# Side-chain swaps in a minibinder against RlpA

The target is the bacterial endolytic peptidoglycan transglycosylase RlpA, or possibly one domain of it. The binding site consists mostly of loops, with a few strand and helix residues.

Target sequence: MHGRPGRRSGPKDRDNRAGSASYYANRFQGRKTASGRPYHKDAMTAAHRTLPLGTWVRVTSVRNNRSVVVQINDRGPYYGGRIIDLSRAAATELDMLHSGTARVRLEVLPEPQETGPAPDRSDLIVAFN

Starting minibinder, 87 residues: DPEVDAAVRESYEFLTESLQPDYGVKLDDPEVVKTLEEFKARMRKIFEAAKAAGEGVDEGESSDDQNEVAREYYHKLAKIIRRLLAQ

The two are predicted to dock like this:
Amino acid sequence: MHGRPGRRSGPKDRDNRAGSASYYANRFQGRKTASGRPYHKDAMTAAHRTLPLGTWVRVTSVRNNRSVVVQINDRGPYYGGRIIDLSRAAATELDMLHSGTARVRLEVLPEPQETGPAPDRSDLIVAFN
Amino acid sequence: DPEVDAAVRESYEFLTESLQPDYGVKLDDPEVVKTLEEFKARMRKIFEAAKAAGEGVDEGESSDDQNEVAREYYHKLAKIIRRLLAQ
């Protein structure tokens, strides 16, 4: 019996800060994301089950301490103990293409507060893609 | 098969969890319930096929198929829910 990660709940899952990351397969290129915009393998984006679309997240690989900043534009992943699916470009920056997965930490970054006139959060969502 | 049962249940839980932030609805509408049952049945077939082929439930290209179907159903359910909310 091939093992799956057996843990999908508990205090760490509630924090949404640490867990396993994977990345999109090439065949998803151009497919619609939850944001309504297509997935592009070269964009610094990711899927998360519950973080608001448009949220900025720093993803840090536990093994090599490399990090990347991505914007959540999609929902998922829907299987295993994984907490985030990265674009191929983001996974490349973490040097995780060969392994397929990586243990990561997530840090939610604040929304920009000073981009032009008095910003509205809805403006930031529209700008994603 | 308890391994397949658990994988289907997990996929259902994750899909419904992902719908909450964007649509914020109870999943008890009959059309939504029917569509979720179709999703579970479709996922069961995929997990059973992966297991029969000697693949792990969340490994390789079978994992990509599962993720693809789940995304398809996310969009299908989102469309249904948006229509219900517009009434």
């Amino acid at each position: 019996m091939h093992g799956r990660p057996g843990r999908r709940s508990g205090p760490k899952d509630r924090d949404n800060r640490a867990g396993s990351a994977s990345y999109y397969a090439n065949r998803f290129q151009g497919r619609k994301t939850a944001s309504g915009r297509p997935y592009h393998k070269d964009a610094m984006t990711a899927a998360h089950r519950t973080l608001p679309l448009g949220t900025w997240v720093r993803v840090t690989s536990v093994r090599n301490n490399r990090s990347v900043v991505v914007q959540i534009n999609d929902r998922g992943p829907y299987y295993g103990g994984r907490i985030i699916d990265l674009s191929r470009a983001a996974a490349t920056e973490l040097d995780m293409l060969h392994s397929g997965t990586a243990r990561v930490r997530l840090e939610v970054l604040p929304e920009p507060q000073e981009t032009g006139p008095a910003p509205d959060r809805s403006d930031l969502i529209v700008a994603f893609n | 098969d308890p391994e397949v049962d658990a994988a289907v249940r997990e996929s259902y839980e994750f899909l419904t969890e992902s719908l909450q932030p964007d649509y914020g609805v109870k999943l008890d509408d009959p059309e939504v319930v029917k569509t979720l049952e179709e999703f579970k049945a479709r996922m069961r077939k995929i997990f059973e096929a992966a297991k029969a082929a000697g693949e792990g439930v969340d490994e390789g290209e079978s994992s990509d198929d599962q993720n693809e179907v789940a995304r398809e159903y996310y969009h299908k359910l989102a469309k249904i829910i948006r229509r219900l909310l517009a009434q």

Binder helix 1 lies against target R49, T50 and the loop running from R75 to G80. Helix 3 meets the same loop and also reaches target Y24, R27, F28, R31 to A34, D74 and D85.

Nothing here is measured: all structures and binding effects are computational predictions. Each variant is made from, and compared with, the best design so far, called the parent.

## P21T

Q: Does P21T strengthen the binder's predicted hold on the target?

A: Yes, by a large margin. In helix 1, binder P21 only grazes target T50 and R75, whereas threonine rests against T50. Nearby, binder S18 gains a hydrogen bond to target Y78. Proline lacks the backbone NH that helices use for hydrogen bonding, so its removal may help this stretch settle. This variant becomes the parent.

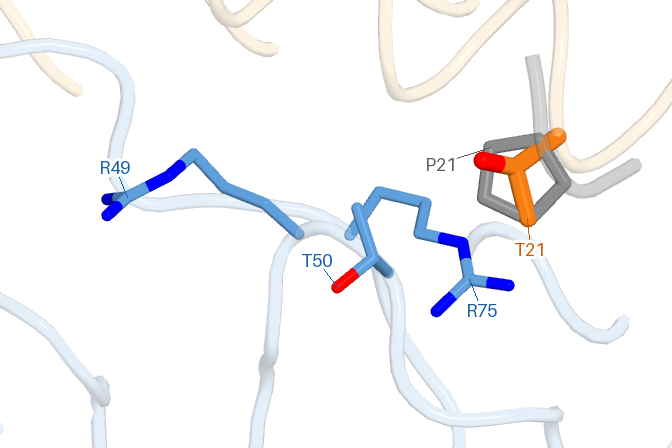
P21T beside target R49, T50 and R75, with the old side chain gray, the new one orange and target residues blue. Dashes in these pictures mark polar contacts in a single prediction; only those that persist from model to model count as bonds in the text.

## S11Y+D22Q

Q: How does S11Y+D22Q stack up against the parent on predicted binding?

A: Far behind it. Both swaps are in helix 1. Binder S11 hydrogen-bonds to the backbone of target Y78, while tyrosine instead leans on Y78 and Y79. Binder D22 forms a salt bridge with target R75, which neutral glutamine reduces to a hydrogen bond. Binder S18 also loses contact with target R75 and Y78. Added bulk, lost charge or both could be responsible.

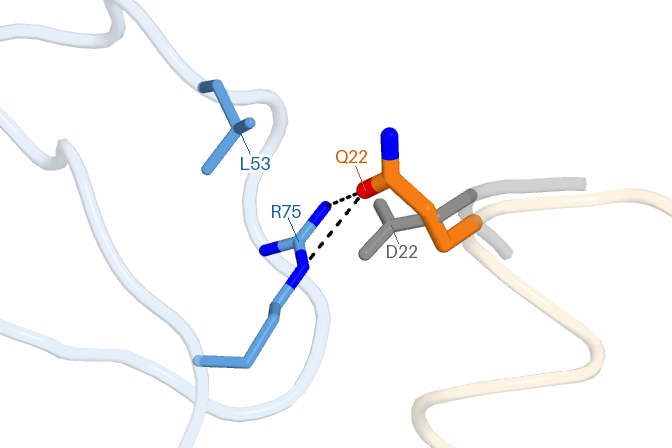
D22Q with target L53 and R75.

## S18V+H75D

Q: Suppose S18V+H75D were present. Would this become a poorer binder in the predictions?

A: Yes, a much poorer one. In the parent, S18 of helix 1 hydrogen-bonds to the target R49 backbone and nestles against R75 and Y78. Binder H75, in helix 3, bonds to the target K32 backbone and touches T33. The variant cannot be placed reliably, so its contacts are unknown, but neither new side chain would normally donate such a bond.

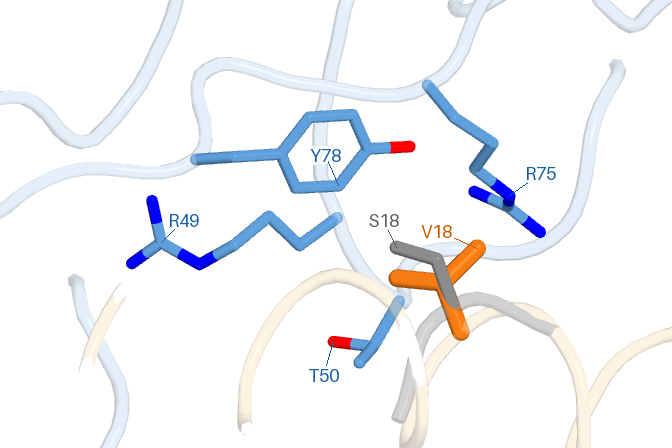
S18V, laid onto the parent's pose, with target R49, T50, R75 and Y78.

## E17D+Y74H

Q: Which label fits the predicted effect of E17D+Y74H: beneficial, detrimental or neutral?

A: Strongly detrimental. Binder E17 in helix 1 lies against target T50, which the shorter aspartate scarcely reaches. Binder Y74 in helix 3 covers target A34 and R75, while histidine keeps only R75. Both side chains shrink, so lost reach is a plausible cause, though their shares cannot be separated.

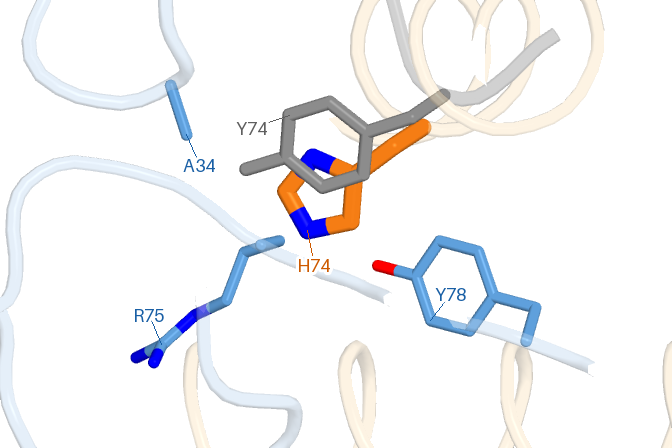
Y74H with target A34, R75 and Y78.

## D64N+R71L

Q: Can you tell whether D64N+R71L damages the modelled interface?

A: Yes, binding is predicted to suffer. In helix 3, binder N64 keeps the aspartate's backbone hydrogen bond to target R27 and adds contact with A25. Binder R71 touches target Y24 and F28 and forms salt bridges with D74 and D85; leucine drops the bridges and sits against F28 and T33. The cost could come from the missing bridges, the leucine's placement or the asparagine.

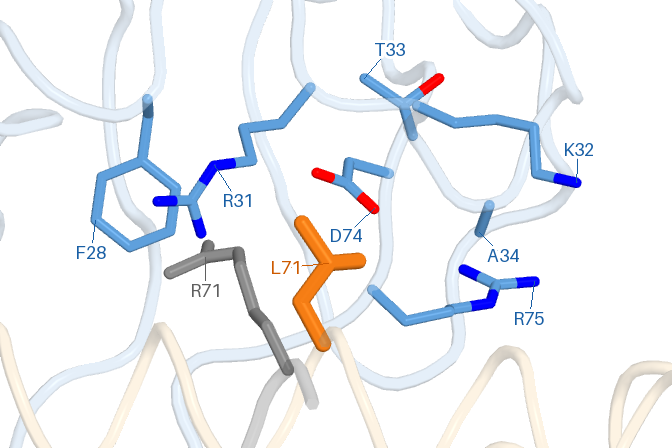
R71L with target F28, T33, D74 and their neighbours.

## T21A+S63Y

Q: Would T21A+S63Y be expected to bind better or worse than the parent?

A: Better. Binder A21 touches target T50, as threonine does. In helix 3, binder S63 contacts only target Y79, whereas tyrosine reaches S22 and R82 and hydrogen-bonds to S22 and D85. Binder D58 also gains a salt bridge with target R82. A long ring with a polar tip seems to suit this patch, though the two swaps are not tested apart. Both are carried forward.

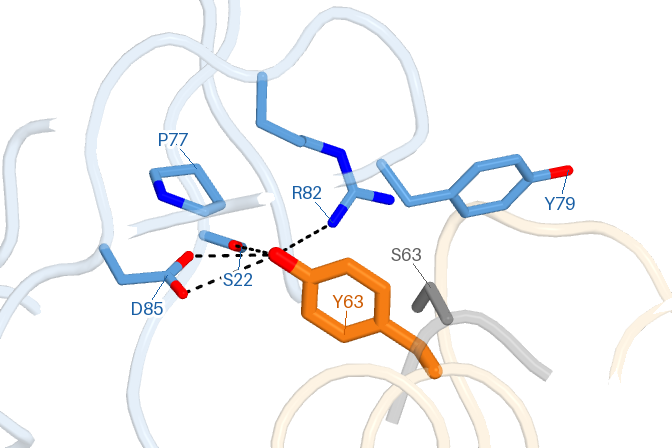
S63Y with target S22, P77, Y79, R82 and D85.

## S18W+Y74E

Q: Does S18W+Y74E strengthen the binder's grip on the target?

A: No, predicted binding gets far weaker. No dependable bound arrangement emerges, leaving only the parent's contacts as a guide. Tryptophan probably cannot fit where binder S18 tucks against target R49, R75 and Y78. Glutamate also removes the ring that binder Y74 lays over target A34 and R75.

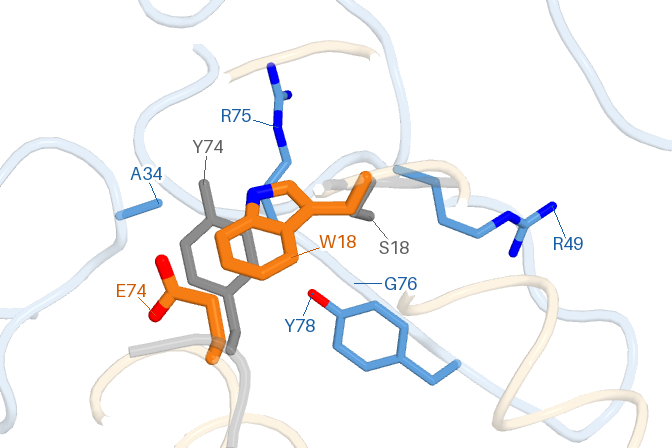
S18W+Y74E with target A34, R49, R75, G76 and Y78.

## Y63F+Q66E

Q: Where does Y63F+Q66E stand against the parent on computed binding?

A: Behind it. Binder F63 touches target S22 and Y79 but, lacking a hydroxyl, gives up the hydrogen bonds to S22 and D85. Also in helix 3, binder E66 meets target Y79 more fully than glutamine does. The lost bonds are a likely explanation, although the added negative charge may contribute.

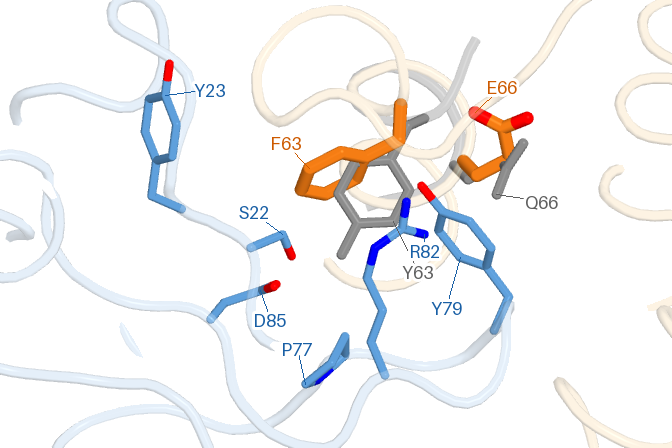
Y63F+Q66E with target S22, Y79, R82, D85 and their neighbours.

## E61N

Q: Suppose the binder carried E61N. Would it bind more poorly?

A: No, it is predicted to be about as good as before. Binder position 61, in helix 3, only brushes target R27 with either side chain, so its charge seems to matter little. The parent stays.

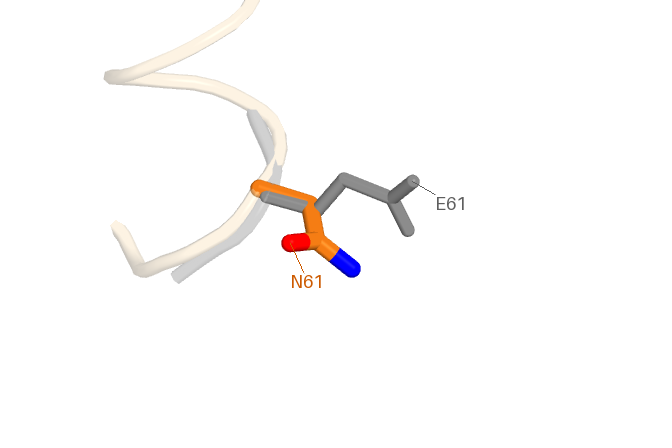
E61N, with no target residue close enough to be drawn.

## F14Q

Q: Is F14Q best labelled beneficial, detrimental or neutral for predicted binding?

A: Neutral. Binder F14 in helix 1 rests against target R49, Y78 and Y79. Glutamine retains contact with the first two and hydrogen-bonds to R49 and the Y79 backbone. Either these bonds make up for the ring, or the ring contributes little. The swap is not kept.

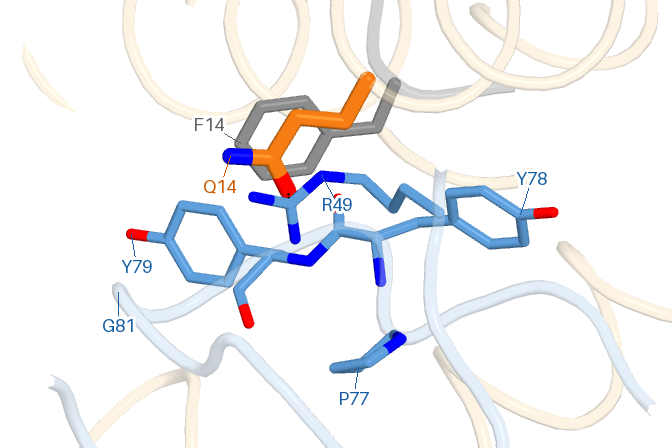
F14Q with target R49, P77, Y78, Y79 and G81.

## R71G

Q: Can you say whether R71G harms the interface?

A: Binding is predicted to hold. Binder R71 has salt bridges with target D74 and D85, a hydrogen bond to the R75 backbone and contact with Y24, while glycine makes no lasting contact. The contacts do not explain this tolerance. It does suggest that lost bridges alone do not account for D64N+R71L. The parent keeps R71.

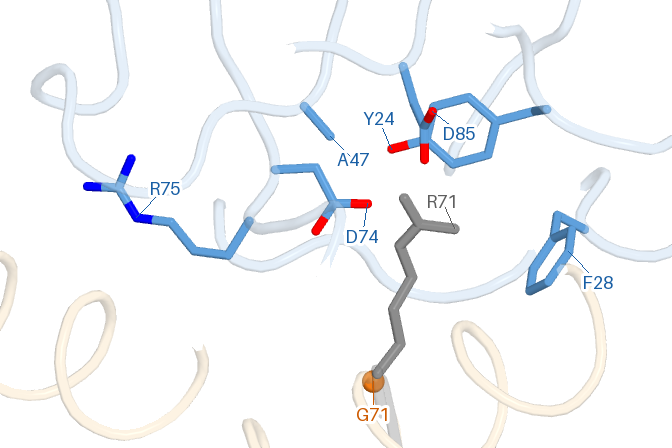
R71G with target Y24, D74, R75, D85 and their neighbours.

## D64Q

Q: Would D64Q bind better or worse than the parent?

A: Neither; the prediction is about the same. Both binder residues touch target A25 and hydrogen-bond to R27 through their own backbone, which presumably makes the side chain less important. The parent is unchanged.

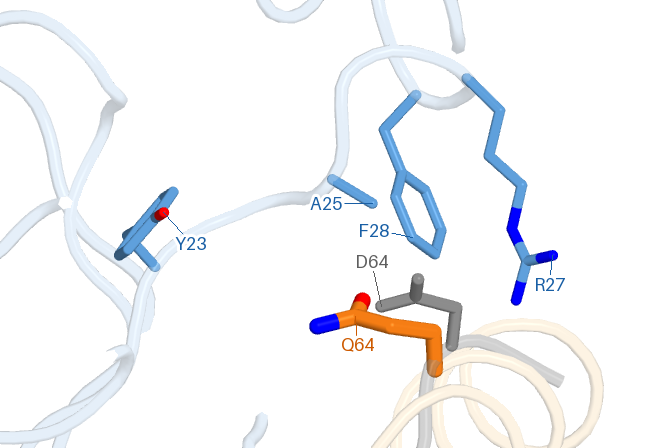
D64Q with target Y23, A25, R27 and F28.

## A21E

Q: Does A21E tighten the binder's hold on the target?

A: No, predicted binding stays roughly where it was. Glutamate touches target T50 just as alanine does. This fits the idea that P21T helps by removing proline more than by supplying a particular side chain. Binder A21 stays.

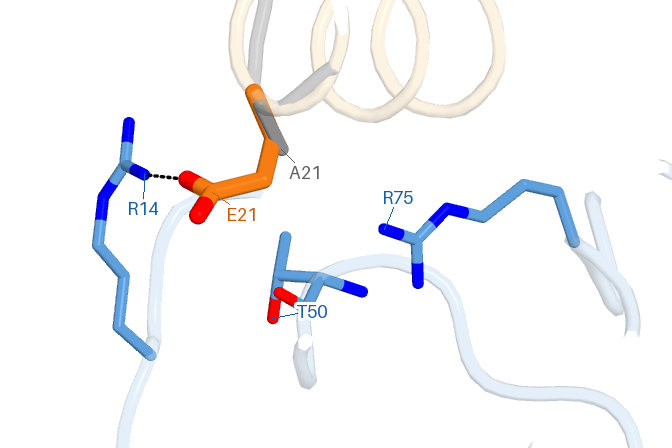
A21E with target R14, T50 and R75, the parent laid onto the new pose.

## S18D

Q: How does S18D compare with the parent on predicted binding?

A: It falls far behind. Binder S18 hydrogen-bonds to the target R49 backbone, close against R75 and Y78; with aspartate, no trustworthy placement is found. Nearby arginines might seem to invite an acid, but the spot probably needs a small, neutral hydrogen-bond donor. Here the loss traces to position 18 alone.

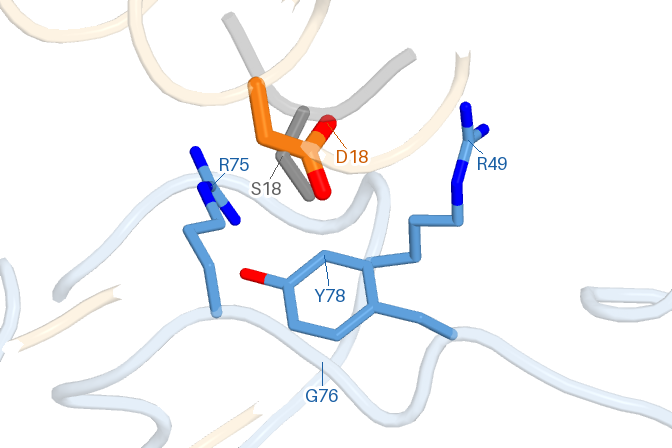
S18D with target R49, R75, G76 and Y78.

## F14A+S62L

Q: Suppose F14A+S62L were present. Would the binder be expected to become a poorer one?

A: No, a better one. Binder A14 keeps contact with target Y78 but gives up R49 and Y79. In helix 3, binder S62 has no stable target contact, whereas leucine lies against target Y79, which binder Y63 now touches too. Leucine may supply a nonpolar partner for that ring while alanine makes room, but neither swap can be credited alone. Both pass into the parent.

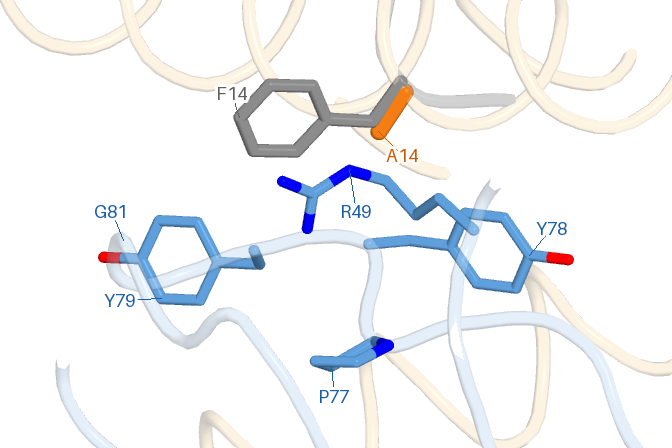
F14A with target R49, P77, Y78, Y79 and G81.

## S18H+H75Q

Q: Which describes S18H+H75Q in the predictions: beneficial, detrimental or neutral?

A: Highly detrimental. Binder H18 trades serine's bond to the target R49 backbone for bonds to R49 itself and the G80 backbone. Binder Q75 loses histidine's hold on target K32 and T33 and merely skims Y78. The whole binder shifts, and its E10 loses hydrogen bonds to the backbone of target G80 and G81. The new contacts apparently cannot replace the original seating.

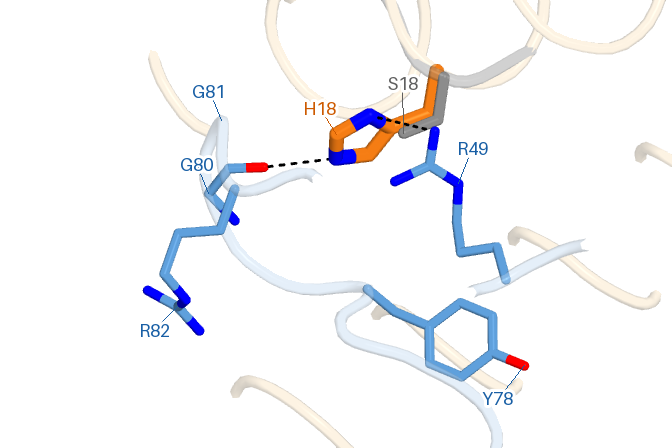
S18H with target R49, Y78, G80, G81 and R82, the parent laid onto the new pose.

## The resulting design

The best design overall is the F14A+S62L variant. It differs from the start by F14A+P21A+S62L+S63Y and is predicted to bind far better, with a confidently modelled interface.

Final sequence: DPEVDAAVRESYEALTESLQADYGVKLDDPEVVKTLEEFKARMRKIFEAAKAAGEGVDEGELYDDQNEVAREYYHKLAKIIRRLLAQ

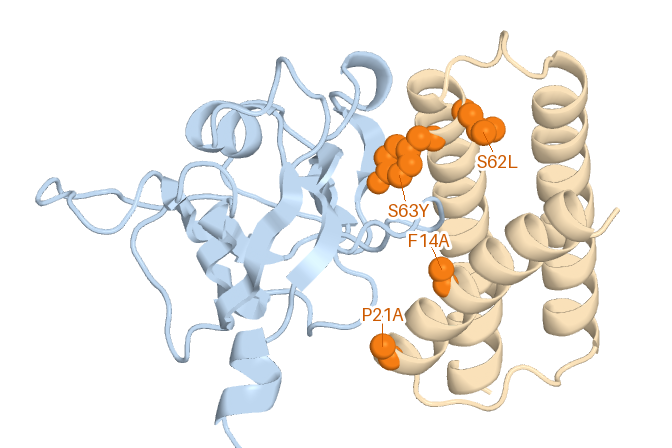
The whole final complex, with the target pale blue, the binder pale orange and side chains that differ from the start as orange spheres.

## What this target wants from a binder

On binder helix 1, the predictions favor serine at 18, small enough to sit by target R75 and Y78 while bonding to the R49 backbone. Every variant replacing it fares far worse, though only S18D isolates the position. They also favor keeping binder S11 against the target Y78 backbone, and the binder acids E17 and D22 opposite target R49 and R75, on evidence from paired swaps. Binder position 21 accepts threonine, alanine or glutamate, and position 14 needs no aromatic ring.

On helix 3, the predictions favor leucine at 62 against target Y79, together with alanine at 14, and tyrosine at 63 bonding to target S22 and D85. They also favor binder Y74 over target A34 and R75, and binder H75 at the target K32 backbone. These preferences all rest on paired swaps. Binder positions 61, 64 and even the well-connected 71 each tolerate the single swap tried.

The predictions argue against proline at 21, larger or charged residues at 18, and the D64N+R71L pair. Less certainly, they discourage bulk at 11, shorter side chains at 17 and 74, and losing the charge at 22, the hydroxyl at 63 or the histidine at 75.